User: Which surface of the target does this nanobody cover? The target is a DUF1488 domain-containing protein from Paraburkholderia sp. PGU19.

Target sequence: MAASNELRIMRRGGDLFFNHVYDDTILMIQVTHECLADVFGSEGAPDQDVKTLQANLSAIVKVATEKALRGEASPIRVTVADF

Starting nanobody: QVQLVETGGGSVQAGDSLTLSCAASERTDSTIAVGWYRQVPGKEREPVAALYLRTGITNYADSVEGRFTISRDNAKNTMYLRMSSLKPEDTAVYYCAARQRGGGSGSKDYWGQGTQVTVSS

Computed backbone of the complex, before any changes:
């Protein structure tokens, strides 16, 4: 199957979704449109949101894995409130 | 409008430590994040460290993880970058930055003028 080792990002309802492997578990991570704009400075166009997510991936994943460790179920929402 | 002023740059030898300071001219209740970037001539400016102010979350570039620490003194409106185990590859102009919530959608970044760090082998 394909794929690349590259991040596959899906867009739904303005938010971005991707999978991340952590400790042999697959986490589905949802980053809100507002978080991309307000925390990370995206101008809001779809291409800009994807670039912004990729440029800030380490911070986003750090937050999402901490939430998963606290027991939050997938999709793990990363929002303005987490920053 | 906030103004940022970096201090603490200089020339040091590999293995030394150095602490950079970034003073903000005024209180910044709308500030979401503060951080440090660096730039080598001919290359793009790259992120080094970020501190997200509401939660205290920090994030570091892989190349500095474990050696650099970002922190903030709220009472002085000052943030710091403590750099230890410096390497020649850390030679760059270091800029502090603040990201503030904008008046519309999105956010705005503000930058200092930069301070030179030179690490000799």
């Amino acid at each position: 199957m394909a794929a690349s080792n590259e991040l596959r990002i899906m867009r739904r309802g303005g938010d971005l979704f991707f999978n991340h492997v952590y400790d042999d578990t697959i986490l589905m991570i949802q980053v809100t449109h507002e978080c991309l704009a307000d925390v990370f400075g995206s101008e809001g166009a779809p291409d800009q949101d994807v670039k912004t997510l990729q440029a800030n991936l380490s911070a986003i994943v750090k937050v999402a894995t901490e939430k998963a460790l606290r027991g939050e179920a997938s999709p793990i929402r990363v929002t303005v409130a987490d920053f | 409008q906030v103004q940022l002023v970096e201090t603490g740059g200089g020339s040091v030898q590999a293995g030394d430590s150095l602490t950079l300071s970034c003073a903000a001219s005024e209180r910044t209740d709308s500030t979401i994040a503060v951080g440090w970037y660096r730039q080598v001539p001919g290359k793009e400016r790259e992120p080094v460290a970020a501190l997200y102010l509401r939660t205290g979350i920090t994030n570091y570039a892989d190349s500095v993880e474990g050696r650099f620490t970002i922190s903030r003194d709220n009472a002085k409106n000052t943030m710091y970058l403590r750099m230890s185990s410096l390497k020649p590859e850390d030679t760059a102009v270091y800029y502090c930055a603040a990201r503030q919530r904008g008046g519309g959608s999105g956010s705005k970044d503000y930058w200092g003028q930069g301070t030179q760090v030179t690490v000799s082998s």

Reply: It covers a largely hydrophobic patch formed by the target's helical Val39, Phe40, Ala59 and Ala81 and its terminal Phe83, bordered by polar Ser58 and Lys62. The binder's CDR2 makes most of the starting contacts, with Arg99 contributing from CDR3. Numbering is sequential along each chain, not by an antibody scheme. Every structure here is computed, and every verdict on binding comes from a prediction of the interface, not a measurement. Each variant is built on and compared with the reference, the best design so far.

User: What does p.Arg99Tyr do? The binder's Arg99 lies against the target's Phe40 and hydrogen-bonds to the Val39 backbone.

Reply: It is strongly disfavored by the calculation. No reliable binding arrangement emerges, so there are no new contacts to read. A rigid, neutral ring may be a poor substitute for a flexible, charged chain.

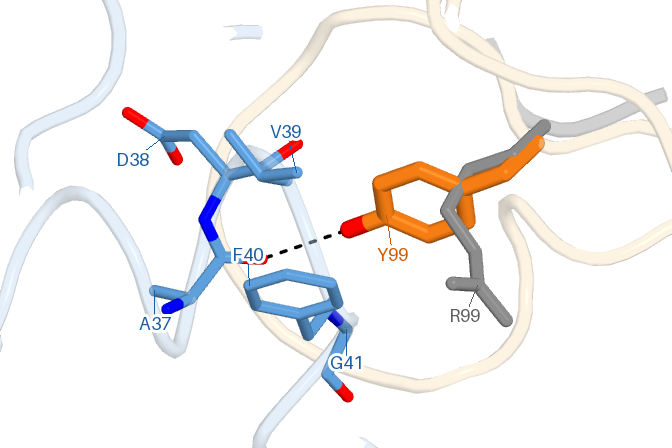
The p.Arg99Tyr swap near target Val39 and Phe40, with the old side chain gray, the new one orange and target residues blue. Each close-up shows one of several predicted models, with close polar atoms joined by dashes; the discussion ignores those that don't recur across predictions.

User: And p.Thr55Phe, in CDR2? The threonine touches only the target's Phe83.

Reply: The calculation favors it, making it the reference. Phe55 reaches both Asp82 and Phe83, probably helped by its larger surface. Elsewhere, the binder's Tyr52 gains a hydrogen bond to Asn56 and its Ile57 meets Ala59 and Val63, while Arg99 loses its bond to Val39.

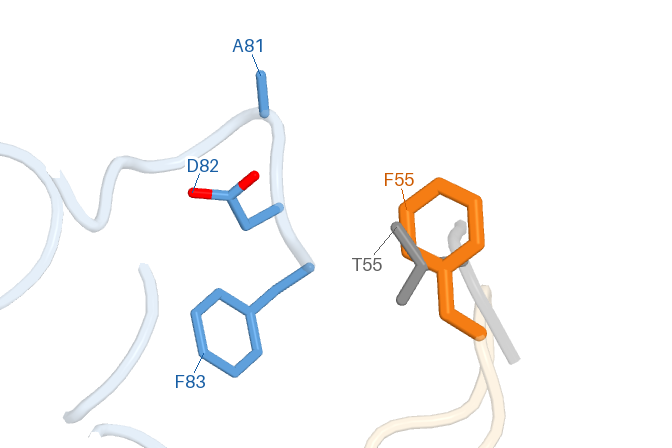
The p.Thr55Phe swap beside target Ala81, Asp82 and Phe83.

User: What about p.Asp29Ser + p.Phe55Lys + p.Asp109Leu? Phe55 has those two contacts, while the aspartates, in CDR1 and CDR3, have no lasting ones.

Reply: This variant is favored, and all three swaps carry forward. Lys55 still lies along the target's Asp82 and Phe83 and adds a backbone-to-backbone hydrogen bond with Phe83. Ser29 and Leu109 make no consistent contact. The binder's Tyr52, Asn59 and Arg99 gain packing, though the recent Tyr52 bond and Ile57 contacts fade. A more positive binder may suit a site containing Asp38 and Asp82, but no single swap can take the credit.

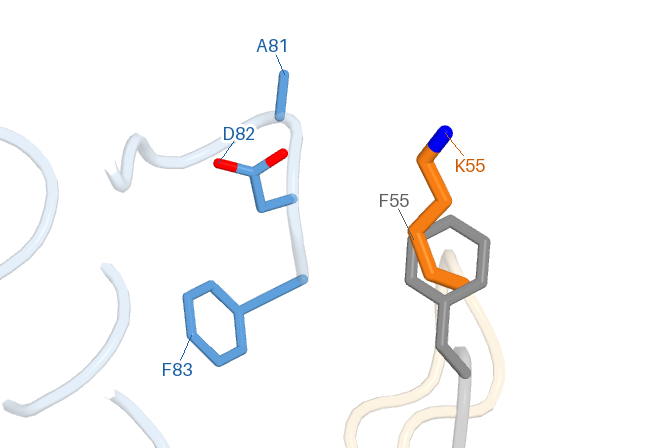
The p.Phe55Lys swap beside target Asp82 and Phe83.

User: Suppose p.Lys55Thr restores the original residue, replacing the lysine that spans the target's Asp82 and Phe83?

Reply: That is disfavored. Thr55 keeps only the Phe83 contact, without the backbone bond, and the binder's Ser107 loses a hydrogen bond to Gly41. Threonine seems too short to cover both residues.

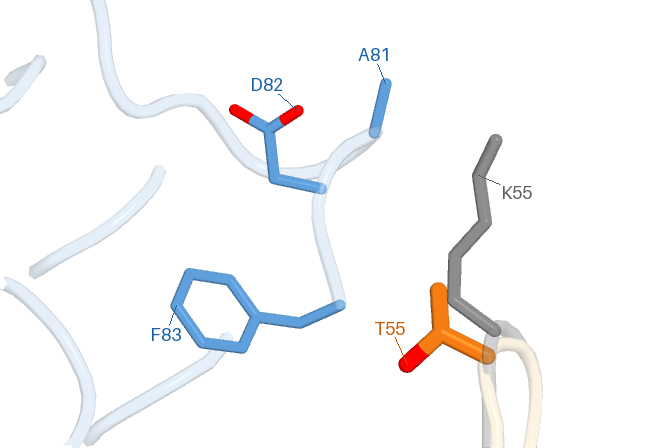
The p.Lys55Thr swap next to target Asp82 and Phe83.

User: How does p.Tyr52Phe + p.Leu53His + p.Gly106Ser fare? Tyr52 nestles among the target's Val39, Phe40, Ala59 and Phe83, Leu53 grazes Phe83, and the Gly106 backbone bonds to Asp38.

Reply: The calculation disfavors the combination. Phe52 retains the same neighbors, His53 makes no persistent contact, and Ser106 rests against Ala37 without the Asp38 bond. That missing bond could matter, although the three effects cannot be separated.

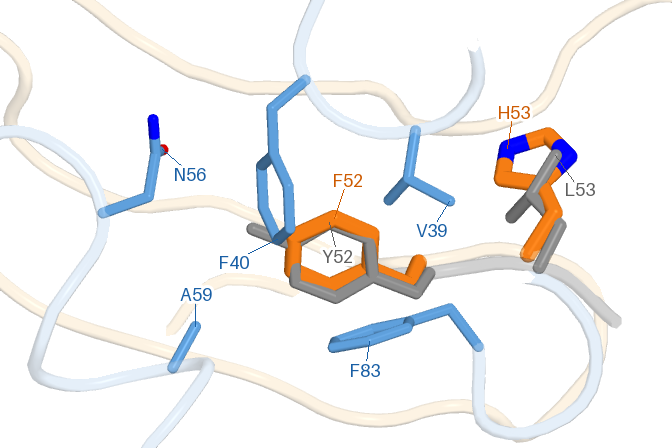
The p.Tyr52Phe and p.Leu53His swaps near target Val39, Phe40, Ala59 and Phe83.

User: What does p.Arg99Tyr do in the current reference, where the arginine just leans on the target's Phe40?

Reply: Again it is heavily disfavored, and the complex cannot be modelled with confidence. Since this reference already lacks the Val39 hydrogen bond, arginine probably offers something else, such as flexibility or charge.

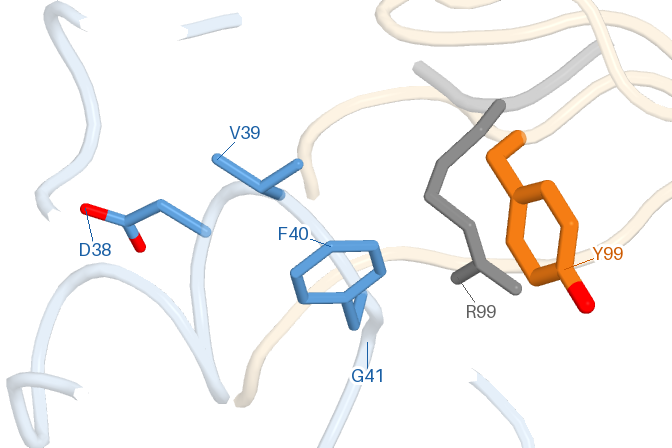
The p.Arg99Tyr swap near target Asp38, Val39 and Phe40.

User: And p.Ser107Gly, in CDR3? Ser107 hydrogen-bonds to the backbones of the target's Ala37, Asp38 and Gly41, and sits against Asp38.

Reply: It is disfavored by a wide margin. Only a backbone-to-backbone bond with Ala37 survives at that position. The binder's Gly106 also loses its Asp38 bond, and Tyr52 its Ala59 contact. The serine hydroxyl likely anchors the loop to backbone groups exposed where the target's helix ends.

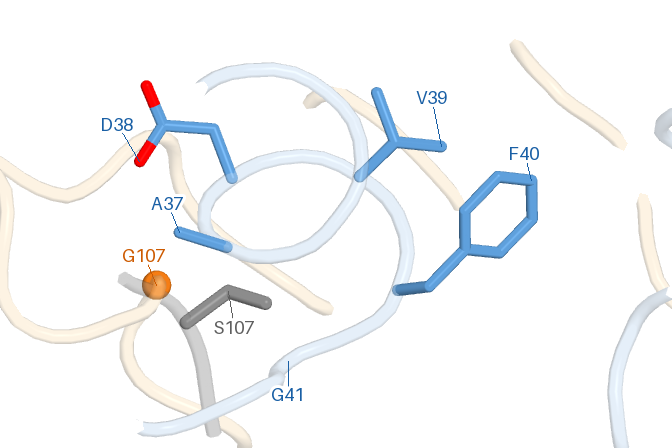
The p.Ser107Gly swap beside target Ala37, Asp38 and Gly41.

User: What happens with p.Asn59Tyr? This CDR2 asparagine hydrogen-bonds to the target's Ser58 and touches both Ser58 and Ala59.

Reply: The calculation strongly disfavors it. Tyr59 touches only Ser58, with no hydrogen bond, and the binder's Ser107 loses a bond to Ala37. A compact amide appears to fit this helix face better than a long ring.

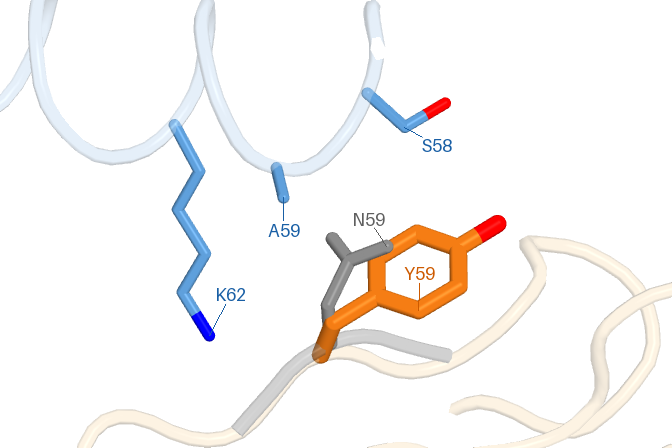
The p.Asn59Tyr swap facing target Ser58, Ala59 and Lys62.

User: What of p.Ile32Met + p.Tyr52Met + p.Ser107Val? Ile32, in CDR1, brushes the target's Asp38 and Val39, Tyr52 occupies the hydrophobic patch, and Ser107 bonds to the helix end.

Reply: This set is sharply disfavored and yields no trustworthy complex. Losing the serine hydroxyl is a plausible cause, given the glycine result, but either methionine may contribute.

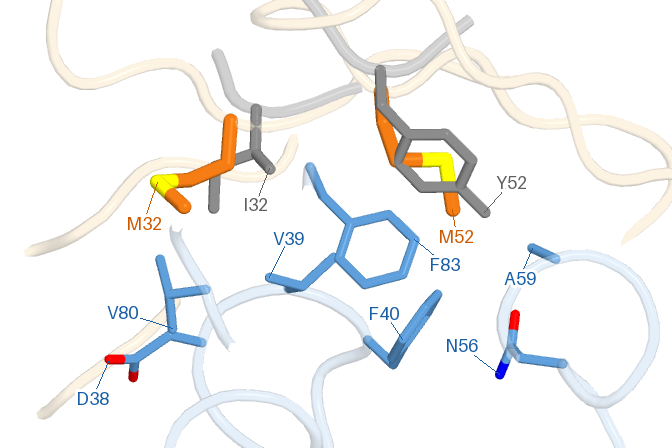
The p.Tyr52Met and p.Ile32Met swaps near target Asp38, Val39, Phe40 and Phe83.

User: And p.Leu53Ile + p.Arg99Tyr + p.Gly106Lys? Leu53 skims the target's Phe83, Arg99 meets Phe40, and Gly106 bonds through its backbone to Asp38.

Reply: The calculation disfavors it heavily and finds no dependable placement for the binder. Tyr99 has that effect by itself, so little can be learned about the other two swaps.

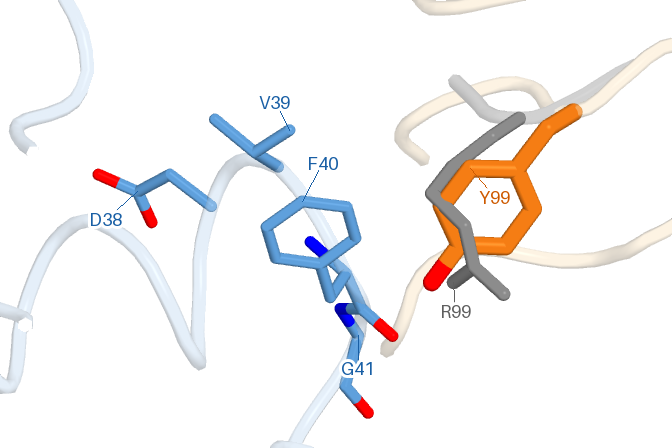
The p.Arg99Tyr swap beside target Val39, Phe40 and Gly41.

User: What about p.Ile32Val alone, where the isoleucine only brushes the target's Asp38 and Val39?

Reply: It is favored by the calculation and joins the reference. Val32 makes the same faint contacts, so they do not explain the gain.

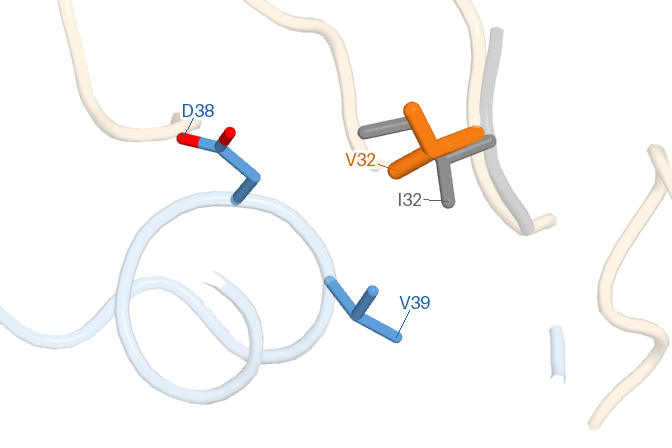
The p.Ile32Val swap near target Asp38 and Val39.

User: How about p.Leu53Arg + p.Arg101Gly + p.Ser107Lys? Leu53 grazes the target's Phe83, Arg101 in CDR3 lies against Asp38 in a salt bridge, and Ser107 holds the helix end.

Reply: Together they are strongly disfavored. Arg53 still only grazes Phe83, Gly101 loses contact, and Lys107 rests on Ala37 and Gly41 without serine's hydrogen bonds. The binder's Lys55 gains a bond to the Ala81 backbone and its Arg99 reaches Gly41, but these apparently cannot offset the losses around Asp38.

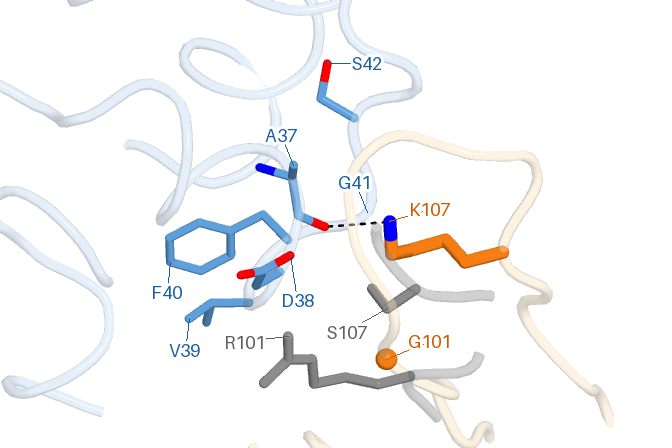
The p.Ser107Lys and p.Arg101Gly swaps around target Ala37, Asp38 and Gly41.

User: What does p.Lys55Tyr give? The lysine lies along the target's Asp82 and Phe83, with a backbone bond to the latter.

Reply: It is greatly disfavored. Tyr55 touches only Asp82, and both it and the binder's Arg54 lose their backbone bonds to Phe83. Tyr52 and Ile57 find new partners, while the Tyr52 contact with Ala59 and the Asn59 packing against Ser58 disappear. Phenylalanine beat threonine here, so a ring as such is unlikely to be the problem. The added hydroxyl or lost charge may shift CDR2.

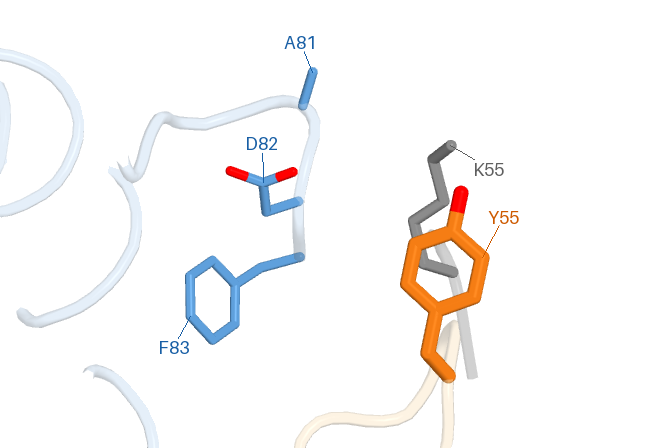
The p.Lys55Tyr swap beside target Ala81, Asp82 and Phe83.

User: And p.Ser107Arg, replacing the serine bonded to the target's Ala37, Asp38 and Gly41?

Reply: By a large margin, the calculation disfavors it. Arg107 merely touches Gly41, as the binder's Arg99 now does, and the Arg101 salt bridge to Asp38 breaks. Even beside an aspartate, positive charge seems no substitute for a small, well-placed hydroxyl.

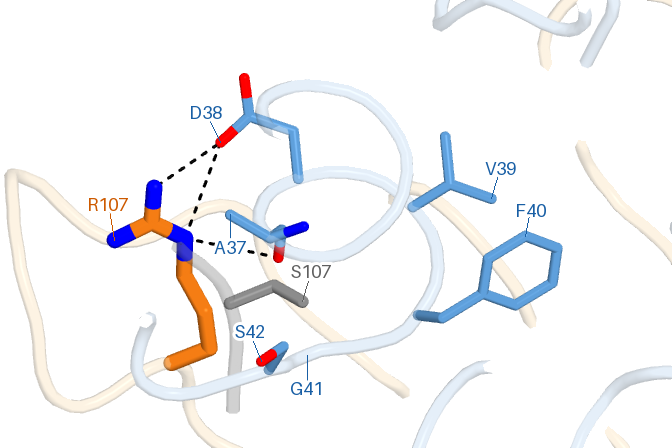
The p.Ser107Arg swap near target Ala37, Asp38 and Gly41.

User: What happens with p.Arg99Leu, given that the arginine leans on the target's Phe40?

Reply: It is strongly disfavored. Leu99 touches both Val39 and Phe40, yet the binder's Ser107 loses bonds to Ala37 and Gly41, and Arg54 loses its backbone bond to Phe83. With the tyrosine results, this suggests that arginine's reach or charge helps seat the binder in a way hydrophobic contact cannot.

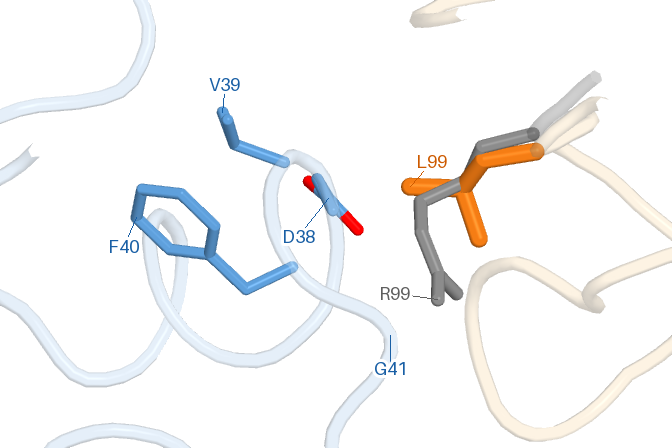
The p.Arg99Leu swap against target Val39 and Phe40.

User: How does p.Asn59Tyr fare with Val32 in place? The asparagine still bonds to the target's Ser58 and touches Ala59.

Reply: It remains heavily disfavored. Tyr59 again keeps only packing against Ser58, and this time the binder's Arg101 loses its salt bridge to Asp38. Both results suggest that a poor fit here unsettles CDR3 too.

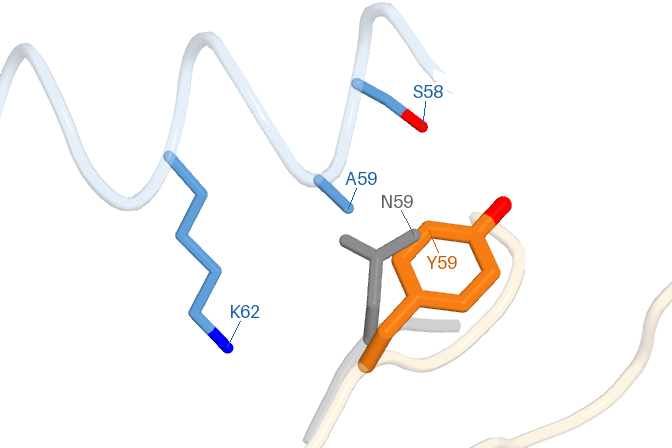
The p.Asn59Tyr swap beside target Ser58 and Ala59.

User: And p.Ile57Tyr, in CDR2? In this reference the isoleucine rests against the target's Val63.

Reply: The calculation disfavors it strongly. Tyr57 reaches Lys62 as well as Val63, but the salt bridge between the binder's Arg101 and Asp38 is lost. The bulkier ring may nudge the binder out of position.

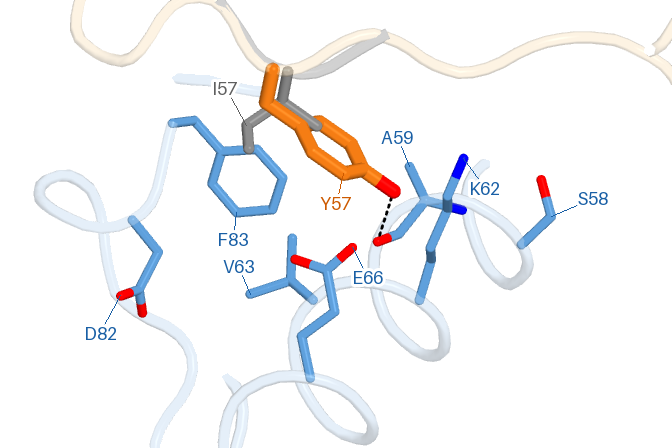
The p.Ile57Tyr swap near target Lys62 and Val63.

User: Which design is best overall?

Reply: The one carrying p.Asp29Ser + p.Ile32Val + p.Thr55Lys + p.Asp109Leu. The calculation favors it greatly over the start, and its predicted interface is confident.

Its sequence is: QVQLVETGGGSVQAGDSLTLSCAASERTSSTVAVGWYRQVPGKEREPVAALYLRKGITNYADSVEGRFTISRDNAKNTMYLRMSSLKPEDTAVYYCAARQRGGGSGSKLYWGQGTQVTVSS

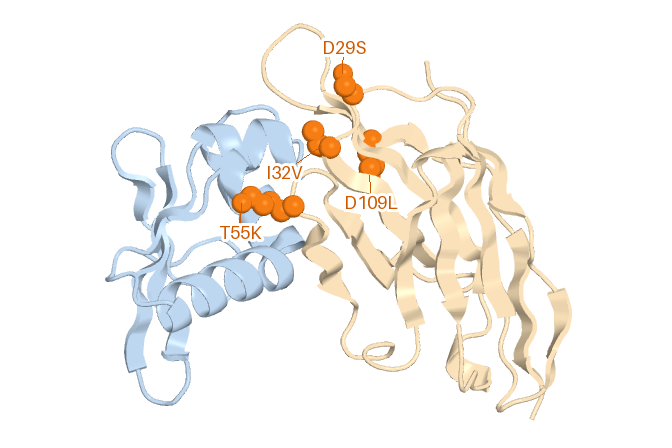
The whole final complex, with the target pale blue, the binder pale orange and side chains that differ from the start as orange spheres.

User: So what does this target want from a binder?

Reply: The predictions favor a grip by two loops. In CDR2, Tyr52 covers the target's Val39, Phe40, Ala59 and Phe83, though it is never swapped alone. Arg54 and Lys55 make backbone bonds to Phe83, and position 55 does best with a side chain spanning both Asp82 and Phe83. Along the target's helix, aliphatic Ile57 meets Val63, the Thr58 backbone bonds to Lys62, and the compact amide of Asn59 bonds to Ser58.

In CDR3, the predictions favor long, charged Arg99 against Phe40 and the small hydroxyl of Ser107 at the helix end formed by Ala37, Asp38 and Gly41. Arg101 and Gly106 also hold Asp38, although neither is tested alone. In CDR1, valine is preferred to isoleucine at 32.

They argue against tyrosine at binder positions 55, 57, 59 and 99, threonine at 55, leucine at 99, and either removing serine's side chain at 107 or putting a long basic one there. Extra packing at one spot is not favored when it comes with lost hydrogen bonds or a broken salt bridge elsewhere.